Substitutions in a minibinder directed at MxaD

The starting design is a 70-residue, four-helix minibinder modelled against MxaD from Betaproteobacteria.

Target: MNPRLHIASRAAACTLLGCLAQAALAHGPTPQKIDEQVEVAAPPAAAWALVGDFTRFATWHPGLAASTADRGNSVGSRRTLTLARGGTLTEELDERLDGEMSMSYRSGRDLDPAVLPVGSYSVRLRVLPAGSGSRIEWRARAYRADSGNEPAEGQDDEAAVTALREFIRPALAAAREQLQPR

Starting binder: MDDFAADLDPEDRAELIRAFVSYFKRNGIFPGLSEAEIEDALKDLSDEQLLRMDYGRYQNPDFYEYLANR

Binder helix 1 lies across target strands bearing arginines and acidic residues. Helix 3 meets target Tyr143 and the loop around Pro29, while helix 4 rests against a hydrophobic target helix. All structures and effects on binding are computed, not measured. Each mutant is compared with the parent, the best design so far, which is retained unless a replacement is stated.

1. Glu11Asn with Tyr55Arg makes the modelled interface deteriorate sharply. In helix 1, Asn11 loses the glutamate's salt bridges to target Arg124, Arg126 and Arg139. In helix 3, Arg55 keeps the tyrosine's contacts with target Gly28, Pro29 and Tyr143 and adds a hydrogen bond to the Pro29 backbone. The binder also moves, and neither substitution can be singled out.

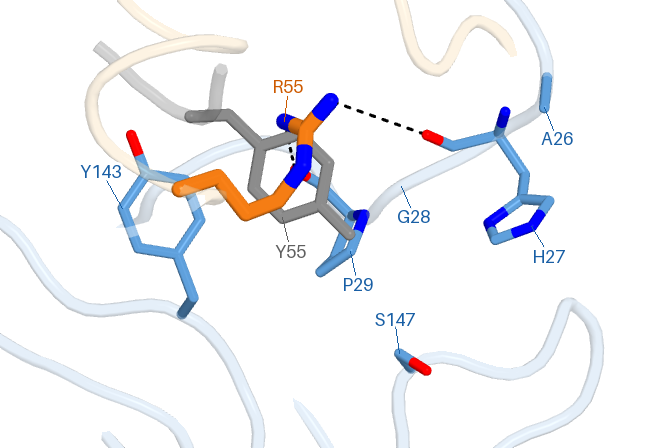
Tyr55Arg near target Gly28, Pro29 and Tyr143, with the old side chain gray, the new one orange and target residues blue. The close-ups each come from a single predicted structure, whose polar contacts are dashed; the discussion ignores those that don't recur across predictions.

2. Asp54Glu with Arg57Tyr is expected to give a stronger binder, and this mutant becomes the parent. The longer acid in helix 3 retains target Arg141 and Tyr143, exchanging a salt bridge to Arg106 for a hydrogen bond to Ser122. Loop residue Tyr57 lies against target Arg106 and Arg109. The binder settles differently, and the gain belongs to the pair.

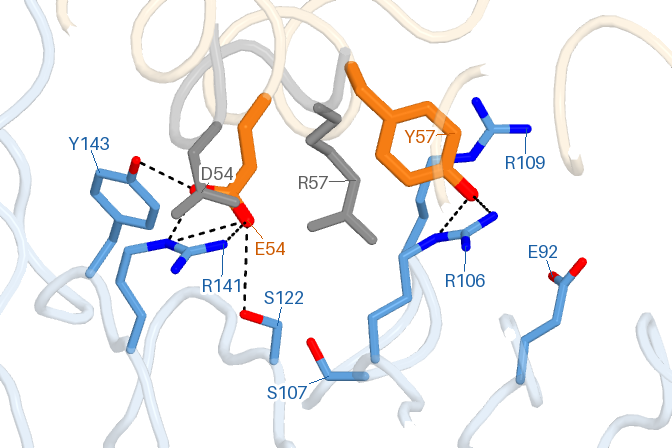
Asp54Glu and Arg57Tyr among target Arg106, Arg109, Ser122, Arg141 and Tyr143.

3. With Arg26Glu and Leu67Ile, the modelled interface deteriorates. Binder Arg26 in helix 1 touches target Val75 and Gly76 and pairs with Glu92, whereas Glu26 pairs with Arg71. An acid may sit poorly near target Glu92 and Asp94. In helix 4, position 67 trades target Thr15 for Cys19.

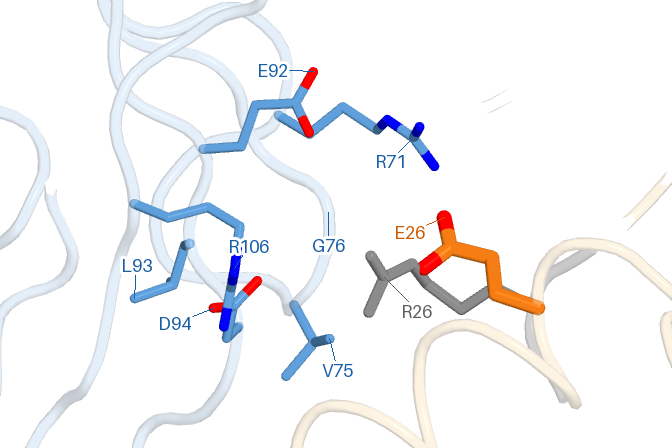
Arg26Glu near target Arg71, Val75, Glu92 and Asp94.

4. The Gly56Pro, Leu67Gln mutant is expected to be a weaker binder. Gly56 grazes target Ala23 and Leu67 touches Thr15, but neither replacement keeps a lasting contact. Proline may strain helix 3, and polar glutamine may suit the target helix less well than leucine.

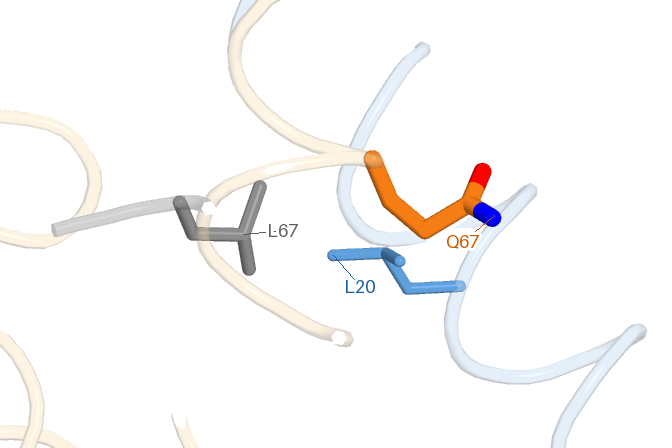
Leu67Gln near target Leu20, with the old binder superimposed on the new pose.

5. Leu8Arg and Phe24Leu together yield what is expected to be a much weaker binder. Loop residue Leu8 rests against target Arg141. Arg8 loses this contact, plausibly through charge repulsion, and binder Glu11 loses its salt bridge to target Arg124. Position 24 in helix 1 only brushes the target, at Leu16 before and Leu17 after.

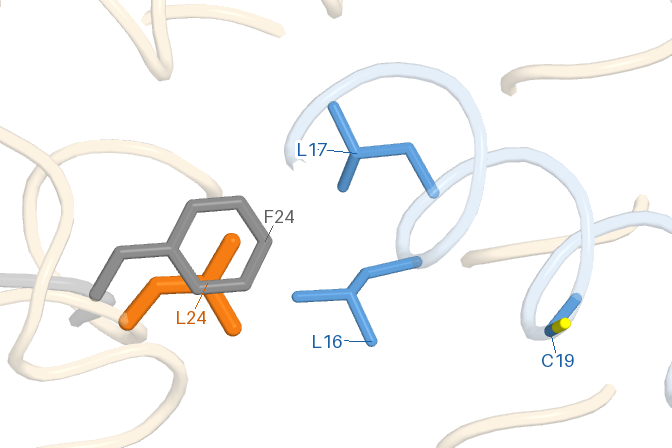
Phe24Leu beside target Leu16, Leu17 and Cys19.

6. On introducing Ala19Ile and Asp44Lys, the modelled interface improves, and both are carried forward. Ile19 in helix 1 meets target Asp94 as alanine does, perhaps filling the space better. Position 44 in helix 2 has no lasting contact in either form. Binder Asp12 and Glu15 gain salt bridges to target Arg139 and Arg124, respectively, so the benefit may be partly indirect.

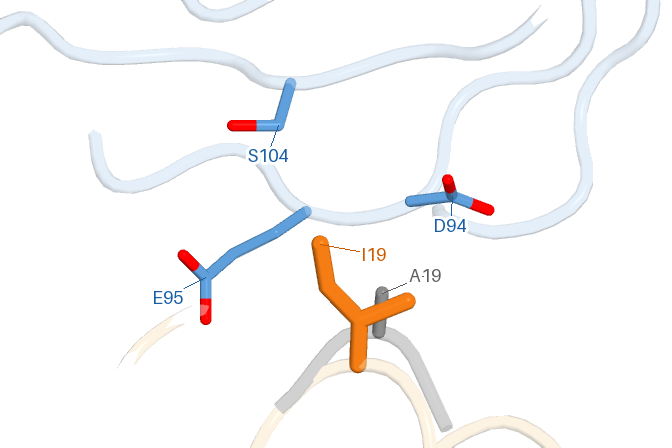
Ala19Ile near target Asp94, Glu95 and Ser104.

7. Arg26Ile with Glu37Arg leaves the modelled interface about as good as the parent's. Ile26 keeps target Val75 but loses the salt bridge to Glu92, and position 37 in helix 2 stays unengaged. The binder repositions, with Tyr57 gaining hydrogen bonds to target Ser107 and Gly108. A positive charge at 26 thus appears dispensable.

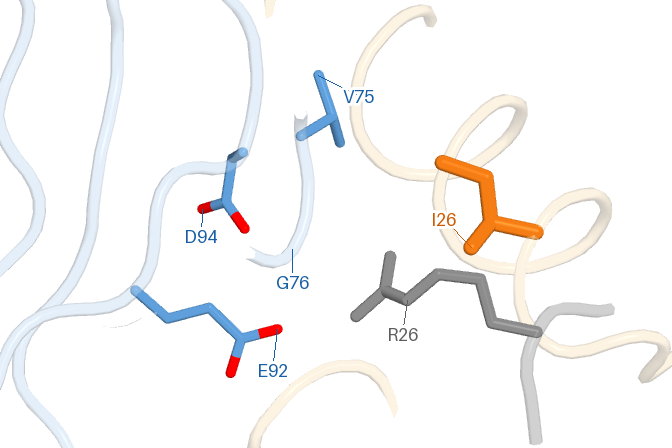
Arg26Ile near target Val75, Gly76, Glu92 and Asp94.

8. For Ala41Gly with Tyr58Ala, the modelled interface deteriorates severely. The mutant cannot be placed reliably on the target. In the parent, loop residue Tyr58 lies against target Arg106 and Ser120, while Ala41 only grazes Leu17. Losing the aromatic ring is a plausible cause, although glycine could also loosen helix 2.

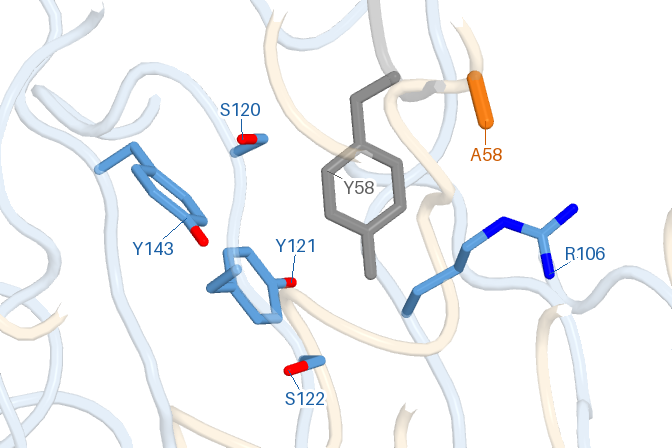
Tyr58Ala near target Arg106, Ser120 and Tyr143, with the mutant superimposed on the parent's pose.

9. Predicted binding is essentially unchanged by Asp3Ser and Phe24Ala. In the N-terminal loop, Ser3 replaces a faint contact with target Thr30 with a hydrogen bond to Gln32. Position 24 holds no contact either way. Its tolerance of alanine points toward Leu8Arg as the cause of the loss in mutant 5.

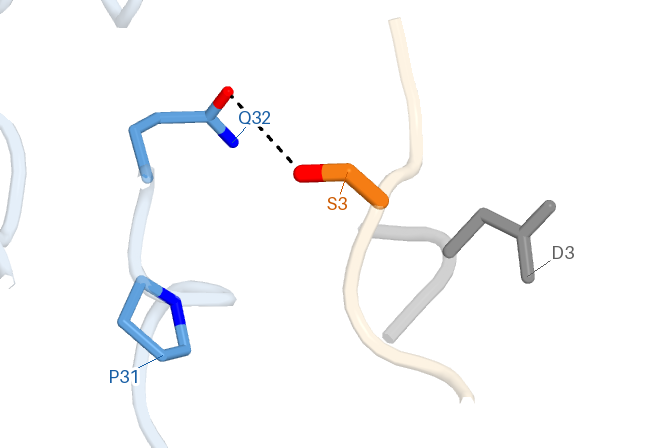
Asp3Ser near target Pro31 and Gln32, with the old binder superimposed on the new pose.

10. The Phe4Leu, Glu11Arg mutant is expected to bind about as well as the parent. Leu4 loses most of the ring's contact with target Thr30 and Pro31. Arg11 gives up salt bridges to target Arg124 and Arg126 and sits near the like charges of Arg126 and Arg139. The binder adjusts, however, and its Glu15 pairs with target Arg126, which may compensate.

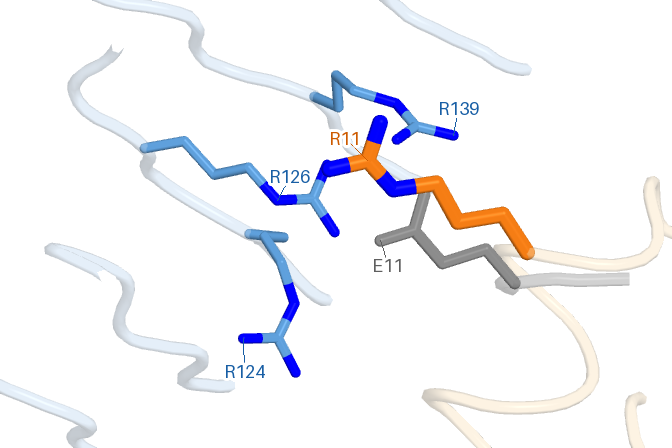
Glu11Arg beside target Arg124, Arg126 and Arg139.

11. Ala6Phe with Ser22Tyr has little effect on predicted binding. Loop residue Phe6 adds target Lys33 and Arg141 to the existing Pro31 contact. Tyr22 in helix 1 touches and hydrogen-bonds to target Glu95, whereas serine only skims Val75 and Asp94. Binder Asp7, Leu51 and Pro61 each lose a contact, possibly offsetting these additions.

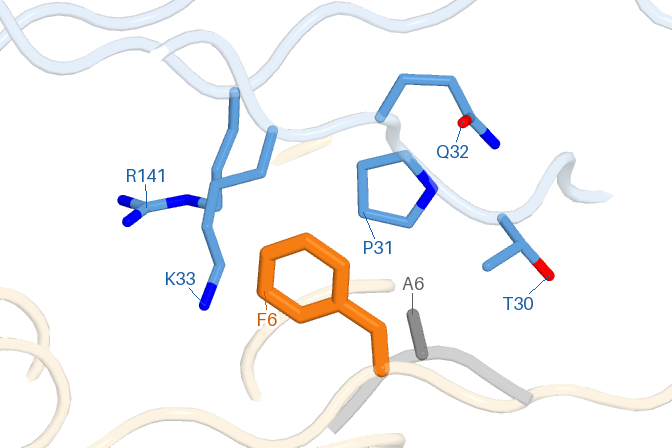
Ala6Phe near target Pro31, Lys33 and Arg141.

12. The modelled interface deteriorates greatly with Glu11Gln and Glu54Ile. Gln11 loses the salt bridges to target Arg124 and Arg126. Ile54 cannot reproduce the glutamate's bonds to target Ser122, Arg141 and Tyr143, and only brushes the tyrosine as the binder moves. Since position 11 tolerates arginine in mutant 10, position 54 is the likelier cause.

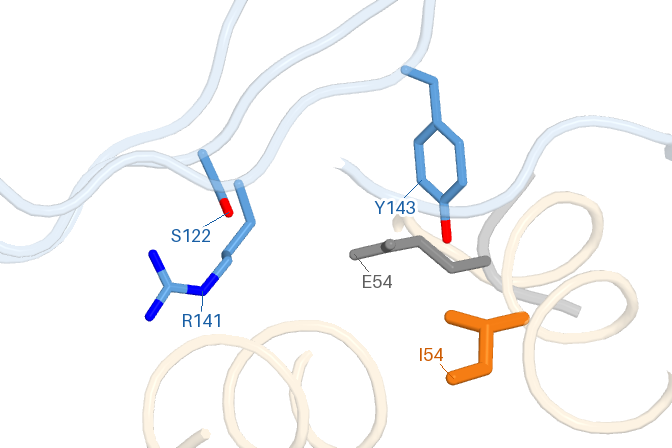
Glu54Ile near target Ser122, Arg141 and Tyr143.

13. Glu37Ala and Asp62Ser leave predicted binding about level. Position 37 again has no lasting contact. Ser62 in helix 4 drops the aspartate's salt bridge to target Arg109, suggesting that this pairing contributes little.

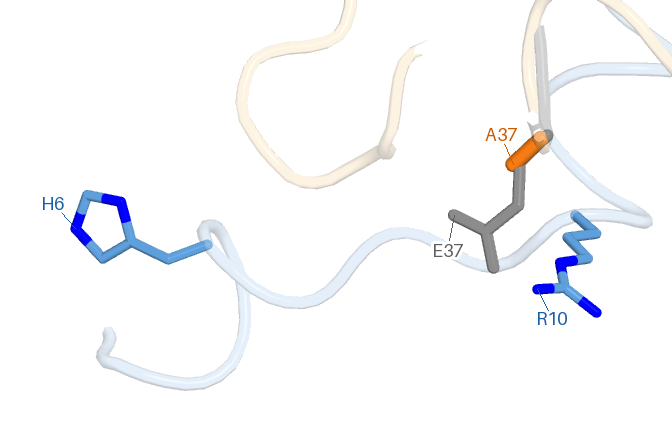
Glu37Ala with target His6 and Arg10.

14. Combining Glu54Ile with Tyr55Glu is expected to produce a far weaker binder. No dependable binding position emerges. The pair removes both the acid that bonds to target Ser122, Arg141 and Tyr143 and the ring that covers Gly28 and Pro29. Moving the negative charge one residue along apparently offers no substitute.

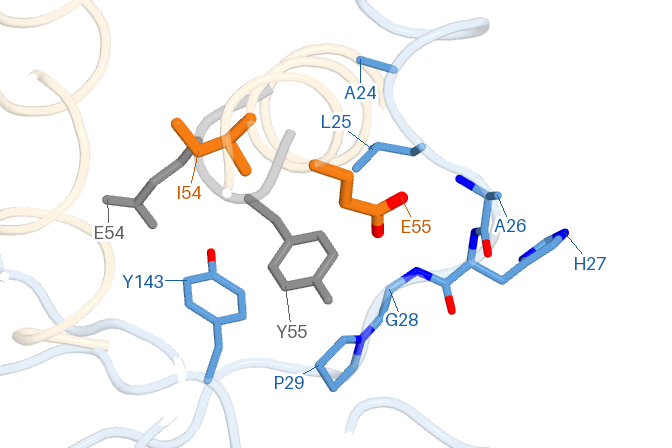
Tyr55Glu and Glu54Ile near target Gly28, Pro29 and Tyr143, with the mutant superimposed on the parent's pose.

15. With Tyr57Arg and Leu67Ile, the modelled interface improves, making this mutant the parent. Tyr57 touches and hydrogen-bonds to target Arg106. The restored Arg57 instead lies along Arg109 and bonds to the Ser107 backbone, despite the nearby positive charges. The binder shifts, and its Tyr58 regains a hydrogen bond to target Asp94. Position 67 has no persistent contact before or after. The result suggests that Asp54Glu was the useful part of mutant 2, though neither pair is tested separately.

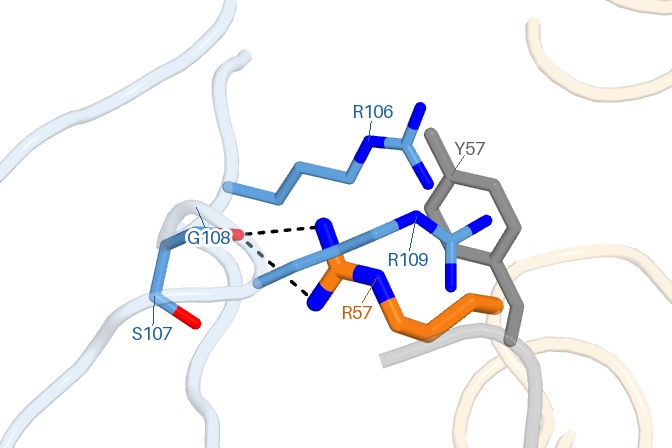
Tyr57Arg beside target Arg106, Ser107, Gly108 and Arg109.

16. Asp62Glu with Asn69Ser makes no appreciable difference to the modelled interface. Both positions lie in helix 4, and neither holds a contact with the target before or after substitution.

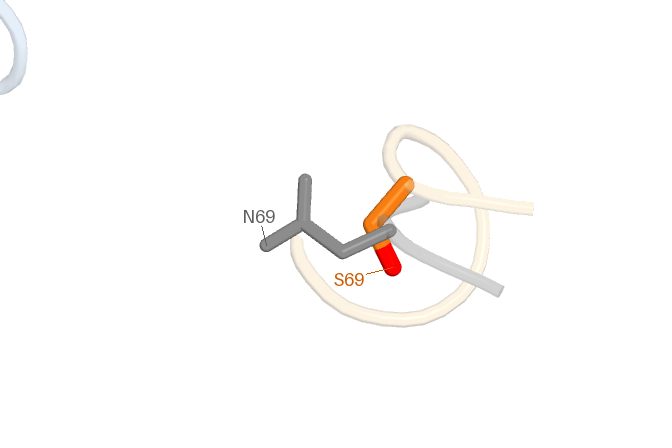
Asn69Ser, with no target residue close enough to be drawn.

17. The mutant carrying Asp7Glu and Tyr55Leu is expected to be a weaker binder. Loop position 7 loses its backbone hydrogen bond to target Lys33. As the binder moves, Leu55 leaves target Gly28 and Pro29 and reaches Pro31, Tyr121, Arg141 and their neighbours. Binder Glu54 loses its salt bridge to target Arg141, so the new packing may come at the expense of better contacts.

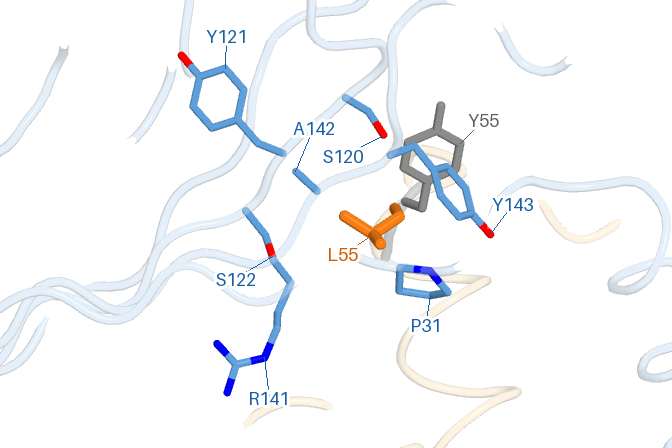
Tyr55Leu near target Pro31, Tyr121, Arg141 and Tyr143, with the old binder superimposed on the new pose.

18. Under Glu54Tyr and Glu65Gln, the modelled interface deteriorates drastically. The mutant has no credible placement on the target. Glu65 in helix 4 has no lasting contact in the parent, so suspicion falls on Tyr54, which is bulky and cannot form the salt bridge to target Arg141.

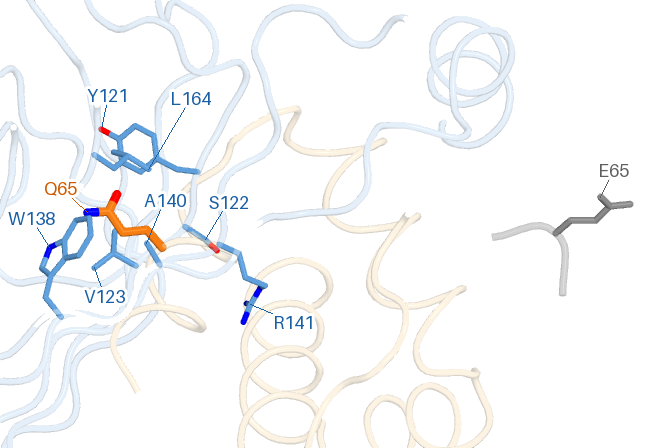
Glu65Gln with target Tyr121, Ser122, Trp138 and Arg141, the mutant superimposed on the parent's pose.

The best design is mutant 15, which differs from the start by Ala19Ile, Asp44Lys, Asp54Glu and Leu67Ile. Its interface is confidently modelled, and it is expected to be a much stronger binder than the starting design.

Final binder: MDDFAADLDPEDRAELIRIFVSYFKRNGIFPGLSEAEIEDALKKLSDEQLLRMEYGRYQNPDFYEYIANR

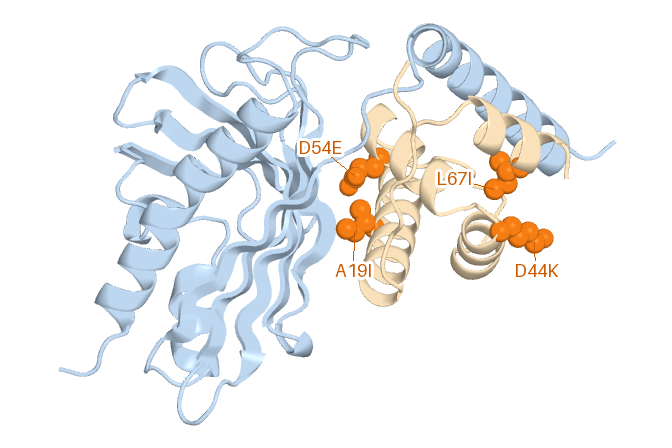
The final complex, with the target pale blue, the binder pale orange and side chains that differ from the start as orange spheres.

The predictions favor a binder with glutamate at 54, bonded to target Ser122, Arg141 and Tyr143. They also favor Tyr55 over the target's Pro29 loop, Tyr58 against Arg106 and Leu8 against Arg141. Ile19 beside target Asp94 and Arg57 along Arg109 belong to improving pairs. Binder acids at 9, 11, 12 and 15 complement target Arg124, Arg126 and Arg139, although Glu11 is replaceable in at least one setting. Positions 24, 37, 62 and 69 tolerate change, and extra aromatic bulk at 6 and 22 brings no net predicted gain.

The changes to avoid are isoleucine or tyrosine at 54, loss of the rings at 55 and 58, arginine at 8, an acid at 26 and possibly proline at 56. Because every mutant carries two substitutions, these preferences remain inferences.